The target was a peptidase M15A C-terminal domain-containing protein from unclassified Candidatus Gastranaerophilales.

Target sequence: MTHPTVTIENFTIETELQCRCGCKRYNFDNEYLIRLQAFRYLLNKGLTVTSGGRCVKHNKAVGGVDTSCHQCETKKATACDVTNGNCEEIYKKACASGLFNEVIWYVKRNIVHLGLDRNQRGNFFQINK

Starting minibinder: MKEYKFNGIKFTKEDLKRLYPLIDIVLKLADSKPIELVIPFLESMGENENSKYSKKDIKFLIIILKSLNSPKQRKKFKKKIKKIVQ

Co-folded model of the target and the binder:
């Protein structure tokens, strides 16, 4: 039985979750959306999504690999880049939560990548200085 | 030490303190999301070797989620646990 795309609170489809290239593609994995919602509740502070799903063209334009968890055209997206001004807290809590297996804090860009890569064994947690 | 029993499962106050943030999250999800999507999420957390939550912890949360059928019941349960862990 297929489930419709789940609705989550505190995030805006048009400005945050759908592809930012203008194609308006919105194609997220439901379990990922549940995990993102759970993380928002766990953090209990605002989060801004700076990059959500990416169509194939946009993913290439930003330097993403074809298998990127952000890619949402040929597969459902399972990643968002987020920030709220305290990325150290976001990173530490995301790594401790068990909600994501791919967590990268891009220090210079002041964002944290929150990914769920089902093809990845174990966790990839990185501080990218 | 004092133990609290829920559906045949025993927990200390320290266990409930450790679990309370996840209990809070799960009950909030149950109020707004289909339970059919929440249960698989919990199951995958119990299979994560790096998780802070044991398989016992996850089994408990699934049992609670299935046994509390309304927002009112979930709110009452949350209040009960909150009083224990304060």
């Amino acid at each position: 039985m297929t489930h419709p795309t789940v609705t989550i609170e505190n995030f805006t489809i048009e400005t945050e979750l759908q592809c930012r290239c203008g194609c308006k593609r919105y194609n997220f994995d439901n379990e990922y959306l549940i995990r993102l919602q759970a993380f928002r509740y766990l953090l209990n502070k605002g989060l801004t999504v700076t990059s959500g799903g990416r169509c194939v063209k946009h993913n290439k334009a930003v330097g993403g690999v074809d298998t990127s968890c952000h890619q949402c055209e040929t597969k459902k997206a399972t990643a968002c880049d987020v920030t709220n001004g305290n990325c150290e807290e976001i990173y530490k809590k995301a790594c401790a939560s068990g909600l994501f297996n791919e967590v990268i804090w891009y220090v210079k860009r002041n964002i944290v990548h929150l990914g769920l890569d089902r093809n990845q064994r174990g966790n990839f947690f990185q501080i990218n200085k | 030490m004092k133990e609290y029993k829920f559906n045949g499962i025993k927990f200390t106050k320290e266990d409930l303190k450790r679990l309370y943030p996840l209990i809070d999250i799960v009950l909030k999800l149950a109020d707004s999301k289909p339970i059919e999507l929440v249960i698989p999420f919990l199951e995958s957390m119990g299979e994560n070797e790096n998780s802070k939550y044991s398989k016992k912890d996850i089994k408990f949360l699934i049992i609670i989620l299935k046994s509390l059928n309304s927002p009112k019941q979930r709110k009452k349960f949350k209040k009960k646990i909150k009083k224990i862990v304060q």

Every structure and every change in binding described here was predicted by computation, and none was checked by measurement.

The first variant was Leu37→Phe, in the binder's second helix, where the leucine lay against the target's His3, Asn30 and Ile34. My read of the prediction was a loss in affinity relative to the starting design, which remained the reference. The variant could not be placed reliably on the target, perhaps because a rigid ring was too bulky for the space.

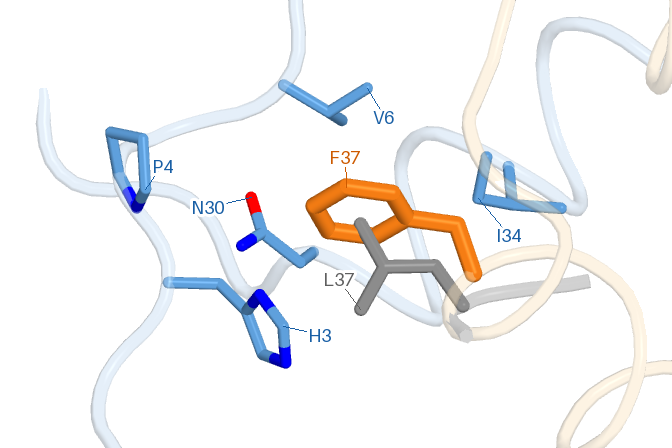
Leu37→Phe overlaid on the reference pose near target His3, Asn30 and Ile34, with the old side chain gray, the new one orange and target residues blue. The close-ups each come from a single predicted structure, whose polar contacts are dashed; the text follows the consensus of the predictions, so the two can differ.

Lys28→Gln replaced a lysine in the binder's first helix that rested on the target's Tyr41. Against the reference, this variant lost on predicted affinity, and its binding mode was uncertain. Lysine can lay its long carbon chain along an aromatic ring while keeping its charge solvated, and the shorter, neutral glutamine may have been a poor stand-in.

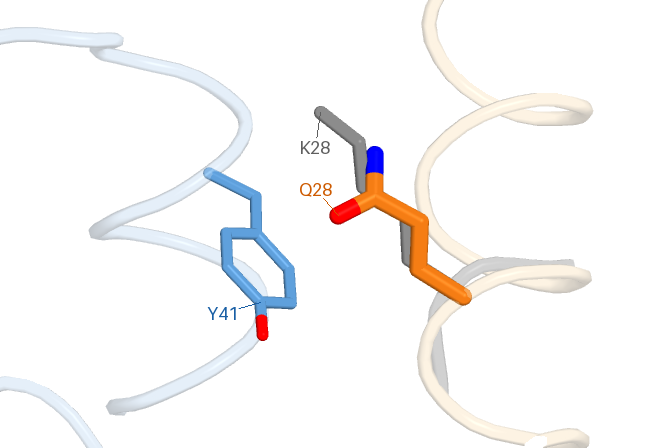
Lys28→Gln beside target Tyr41.

Lys33→Ala/Asn48→Tyr changed two binder loop residues. Lys33 packed against the target's Val6, Ile8 and Ile34 and hydrogen-bonded to its Thr7 backbone, while Asn48 only grazed target Gly98. With both built in, the target was predicted to find an essentially unchanged partner, so the reference stood. Ala33 merely brushed Ile34 and binder Leu37 came off target His3, but Tyr48 settled against Gly98. A gain in one loop may have offset a loss in the other.

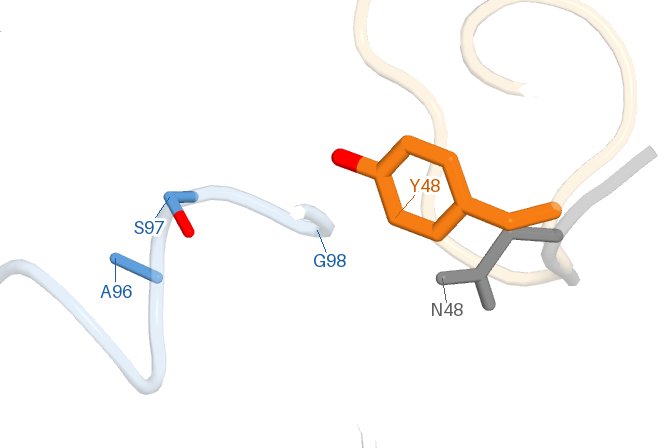
Asn48→Tyr near target Ala96, Ser97 and Gly98.

Lys28→Glu reversed the charge on the binder side chain lying against target Tyr41. I read the computed result as a large loss in affinity, and no dependable pose emerged. Glutamate is about the size of glutamine yet fared worse, which suggested that negative charge was particularly unwelcome here.

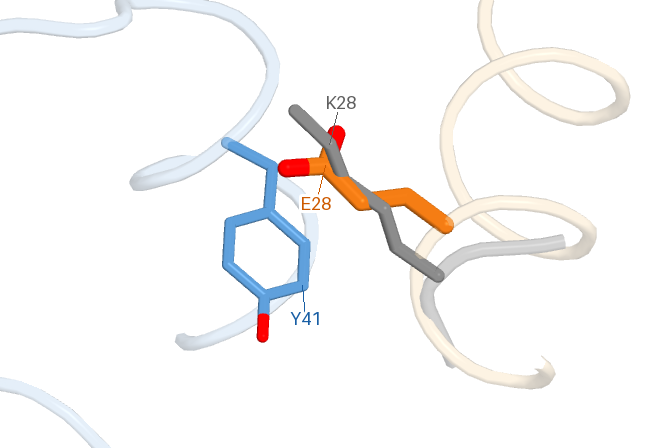
Lys28→Glu beside target Tyr41.

Lys28→Trp/Ser44→Asp combined another substitution opposite target Tyr41 with one at a second-helix serine that hydrogen-bonded to target Arg35. The reference beat this variant on predicted affinity, and the complex was poorly defined. Aromatic stacking and a salt bridge might both have looked plausible on paper, but there was no evidence for either, and the blame could not be divided.

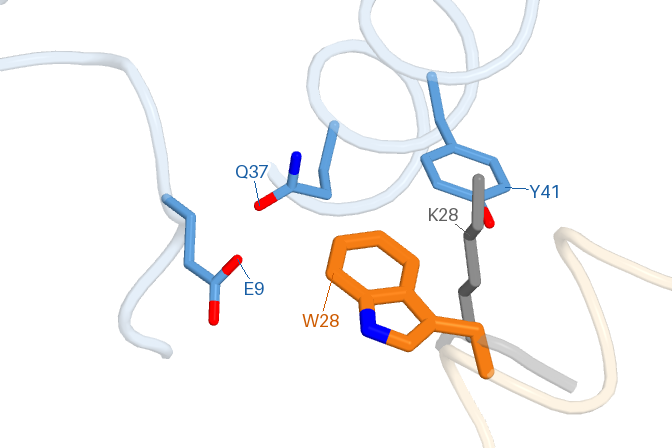
Lys28→Trp with target Glu9, Gln37 and Tyr41.

In Ile25→Gly/Asn48→Met, the binder's first-helix isoleucine had sat against target Ala38, Tyr41 and Leu42, and its loop asparagine had just reached target Gly98. Given this pair, the target was expected to find a looser partner. There was no clear pose to inspect. I suspected the glycine, which removes a hydrophobic side chain and tends to destabilize helices, though it was not tested alone.

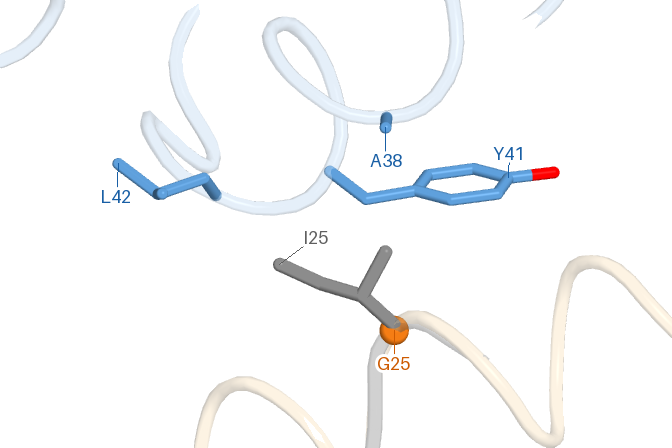
Ile25→Gly overlaid on the reference pose near target Ala38, Tyr41 and Leu42.

Lys28→Leu put a purely hydrophobic side chain where the binder's lysine met target Tyr41. The prediction, as I read it, was a loss in affinity, again without a trustworthy pose. Hydrophobicity alone apparently could not replace the lysine, whose reach and positive charge may both have mattered.

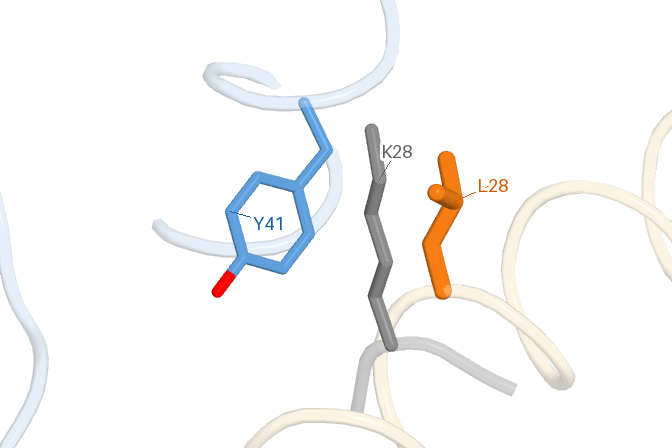
Lys28→Leu beside target Tyr41.

Lys52→Phe altered a binder loop residue that made only glancing contact with target Ala96. Set against the reference, the variant lost heavily on predicted affinity and had no well-defined placement. So slight a contact did not explain so large an effect; an exposed aromatic group may have disturbed the loop itself.

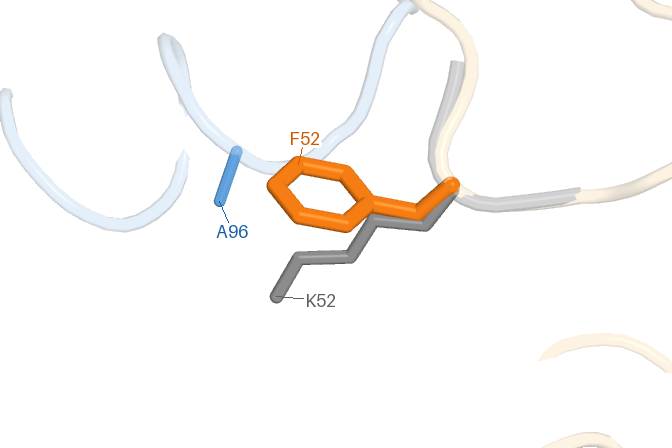
Lys52→Phe overlaid on the reference pose near target Ala96.

Ser44→Arg exchanged the binder's small hydrogen-bonding partner for target Arg35 for a long, positively charged side chain. With it installed, the target was predicted to hold the binder about as tightly as before, and the reference was kept. Arg44 packed against target Glu31 and formed a salt bridge with it, but also came close to target Arg118. That repulsion and the lost hydrogen bond probably cancelled the benefit.

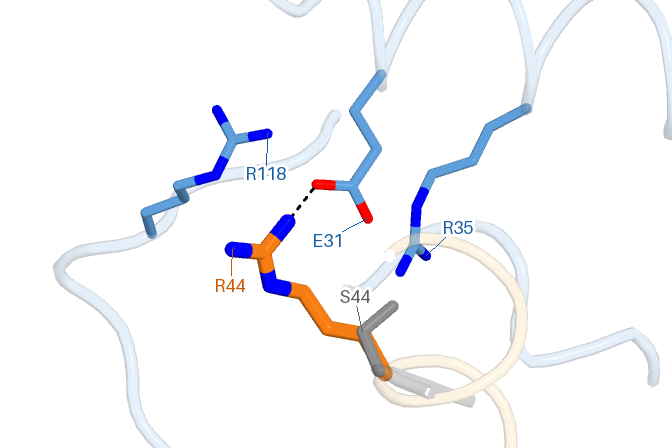
Ser44→Arg among target Glu31, Arg35 and Arg118.

Ser44→Ile placed a branched hydrocarbon at the same binder site, where the hydroxyl had bonded to target Arg35. My reading here was a steep loss in predicted affinity, with the pose left unresolved. Since the larger arginine had been tolerated, size alone was an unlikely cause. More probably, isoleucine crowded charged target groups without offering them a polar partner.

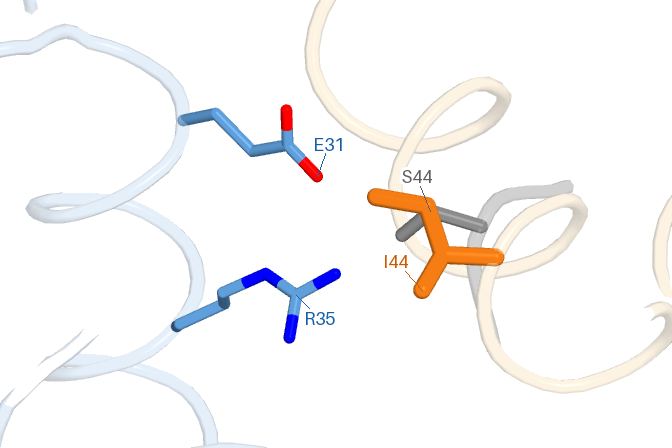
Ser44→Ile overlaid on the reference pose near target Glu31 and Arg35.

Lys33→Val/Met45→Phe replaced the binder lysine that contacted target Val6, Thr7, Ile8 and Ile34, along with a second-helix methionine that skimmed target Ser97, Gly98 and Leu99. Against the reference, this variant won on predicted affinity, and it became the new reference. Val33 kept Val6 and Ile34 but gave up Ile8 and the bond to Thr7, and binder Leu37 left target Asn30. Phe45 packed properly against Gly98 and Leu99. A flat ring should suit the surface a glycine leaves open, although neither substitution could be credited separately.

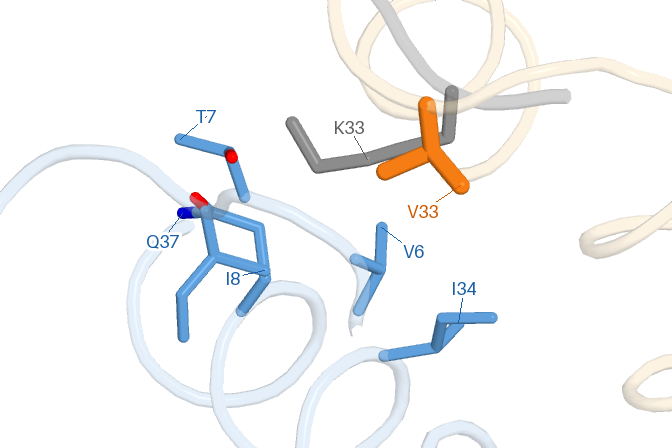
Lys33→Val with target Val6, Thr7, Ile8, Ile34 and Gln37.

Ile25→Phe/Ser44→Lys was made on that background. Binder Ile25 contacted target Ala38, Tyr41 and Leu42, and binder Ser44 now hydrogen-bonded to both Glu31 and Arg35 of the target. Faced with this variant, the target was predicted to find a far looser partner, and no convincing complex formed. The ring may have overfilled the isoleucine's site, or the lysine may have been repelled by Arg35; the pairing left that open.

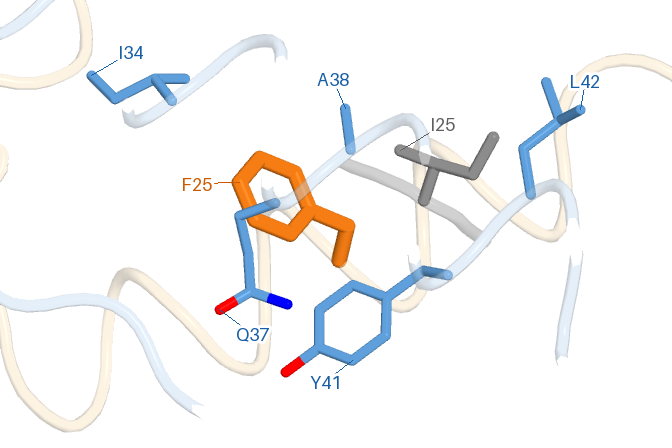
Ile25→Phe with target Ile34, Gln37, Ala38, Tyr41 and Leu42.

Val33→Leu/Phe45→Leu revisited the binder's two newly adopted residues, the valine on target Val6 and Ile34 and the phenylalanine on target Gly98 and Leu99. I took the prediction as a large drop in affinity. The binder shifted on the target, so that Leu33 just touched Tyr41, Leu45 lay against Ile34, and binder Leu37 lost His3. Both positions were still hydrophobic, so shape probably helped to fix the binder's placement.

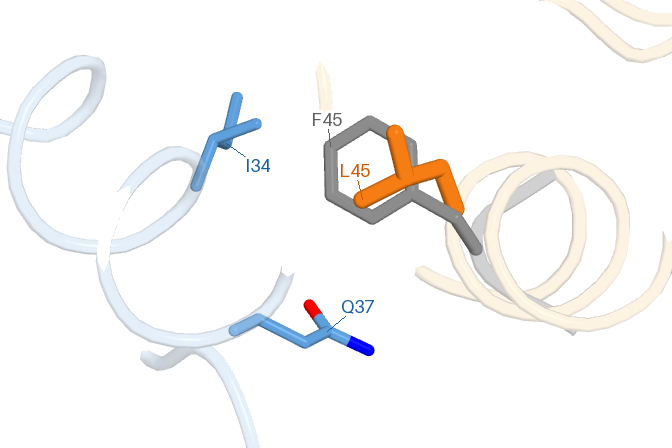
Phe45→Leu near target Ile34 and Gln37, with the old binder overlaid on the new pose.

Lys28→Leu was then tried in the binder carrying Val33 and Phe45, where the lysine still rested on target Tyr41. It fell far behind the reference on predicted affinity and gave no credible pose. The improvement elsewhere had apparently not made this lysine dispensable.

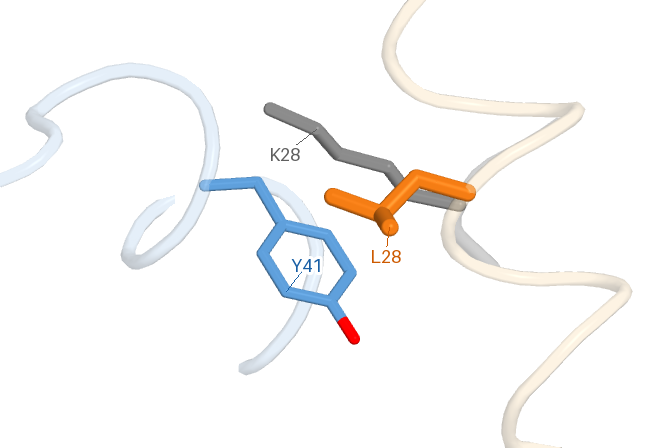
Lys28→Leu overlaid on the reference pose beside target Tyr41.

Asn48→Pro changed the binder loop residue that lightly touched target Gly98. With proline there, the target was expected to find a much weaker partner. Pro48 made no consistent contact, and the binder also lost the packing of Phe45 on target Gly98 and of Leu37 on target His3. Proline restricts the backbone and lacks an amide hydrogen, so it may have distorted the loop and displaced the preceding helix.

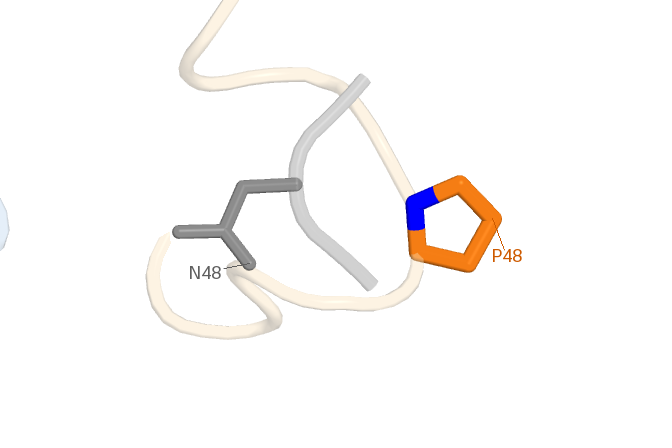
Asn48→Pro, with the old binder overlaid on the new pose and no target residue near enough to draw.

Leu37→Glu introduced a charge where the binder's leucine now lay against target His3 and Val6. My read was a gain in predicted affinity, and the variant took over as the reference. Glu37 hydrogen-bonded to His3. Taken with the phenylalanine result, this suggested a site better served by a flexible side chain with a polar tip than by more hydrophobic bulk.

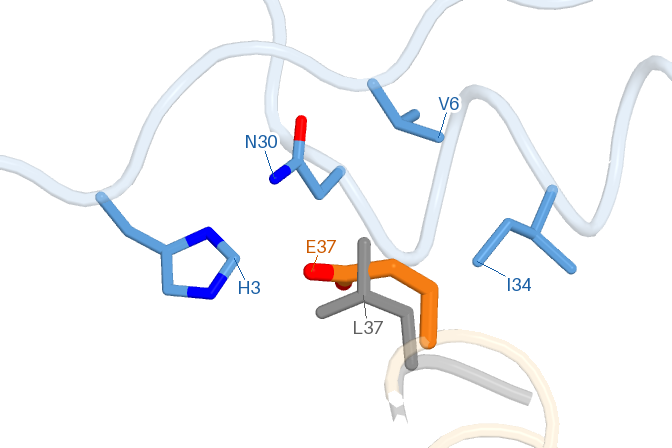
Leu37→Glu with target His3, Val6, Asn30 and Ile34.

Leu29→Phe/Ser32→Glu changed two residues of the binder's first helix. Leu29 nestled among target Ile34, Gln37, Ala38 and Tyr41, and Ser32 hydrogen-bonded to that same tyrosine. Compared with the reference, the variant lost badly on predicted affinity, and its position on the target was uncertain. The ring may have been too large for a snug site, or the glutamate may have been repelled by target Glu9 nearby.

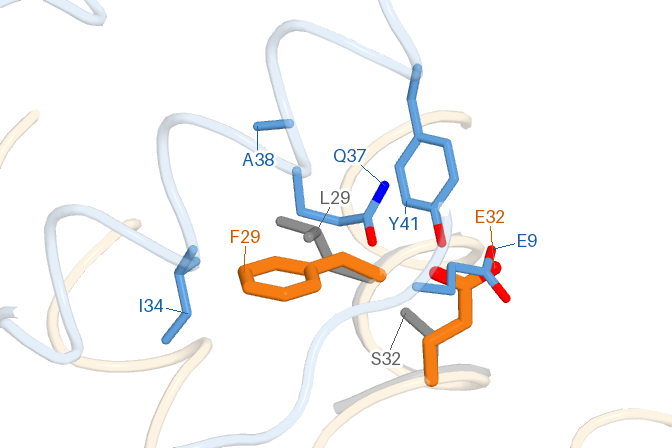
Leu29→Phe/Ser32→Glu overlaid on the reference pose near target Glu9, Ile34, Gln37, Ala38 and Tyr41.

Asp24→Lys reversed the charge of a first-helix binder residue that had no persistent contact with the target. With this substitution, the target was predicted to find much the same partner, and the reference stayed. Lys24 did not engage the target either, which was probably why its charge mattered so little.

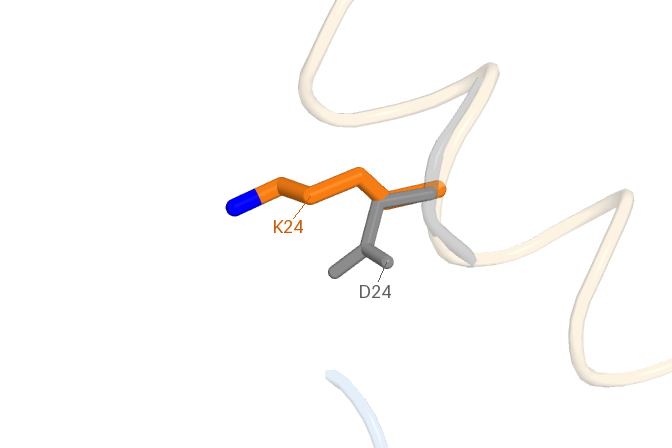
Asp24→Lys, with no target residue near enough to draw.

Ser32→Val swapped the binder hydroxyl that bonded to target Tyr41 for a small hydrophobic side chain. I read the prediction as a gain in affinity, and this variant became the reference. Val32 gave up the hydrogen bond and packed against target Ile8 and Glu9. Covering that loop was presumably worth more than a polar contact for which water could compete.

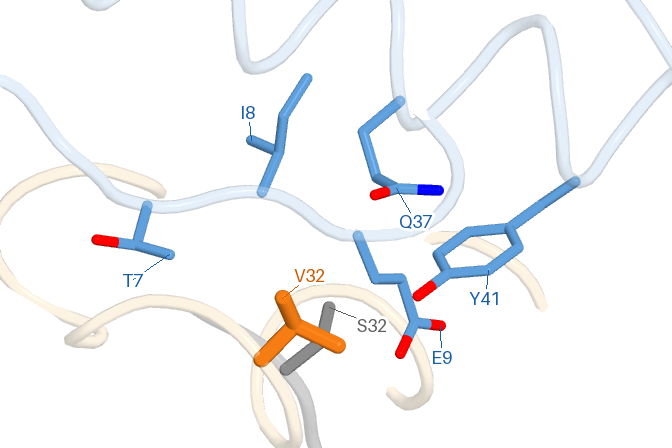
Ser32→Val with target Thr7, Ile8, Glu9, Gln37 and Tyr41.

That variant was the best of the run, carrying Ser32→Val/Lys33→Val/Leu37→Glu/Met45→Phe. Its predicted affinity was far better than that of the starting design, and its interface was modelled with confidence.

Final minibinder: MKEYKFNGIKFTKEDLKRLYPLIDIVLKLADVVPIEEVIPFLESFGENENSKYSKKDIKFLIIILKSLNSPKQRKKFKKKIKKIVQ

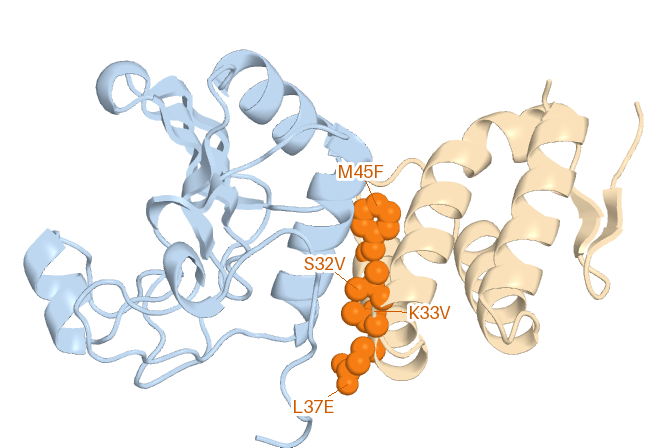
The whole final complex, with the target pale blue, the binder pale orange and the side chains that differ from the start as orange spheres.

The predictions favored a binder that covered the target's helical face from Ile34 to Leu42 with well-fitted hydrophobic side chains. Binder Ile25 lay on target Ala38 and Leu42, and binder Leu29 on Ile34, Gln37, Ala38 and Tyr41. Binder Phe41, which was never varied, packed against target Glu31, Ile34, Arg35 and Leu99. Opposite target Tyr41, binder position 28 preferred lysine to everything else tried.

Around that core, the predictions favored a small hydrophobe at binder position 32 for target Ile8 and Glu9, and a glutamate at 37 that hydrogen-bonded to target His3 while packing on Val6. Position 44 suited a polar residue, with serine bonding to both target Glu31 and Arg35 and arginine doing no better. Phenylalanine at 45, on target Gly98 and Leu99, was favored together with valine at 33, although the valine was no longer among the main contacts in the final model.

On the binder, the predictions argued against replacing Lys28, especially with an acid, and against phenylalanine at 37 or 52, isoleucine at 44, proline at 48 and paired leucines at 33 and 45. Glycine at 25, phenylalanine at 25 or 29, glutamate at 32 and aspartate or lysine at 44 also looked risky, but each appeared only alongside a second substitution.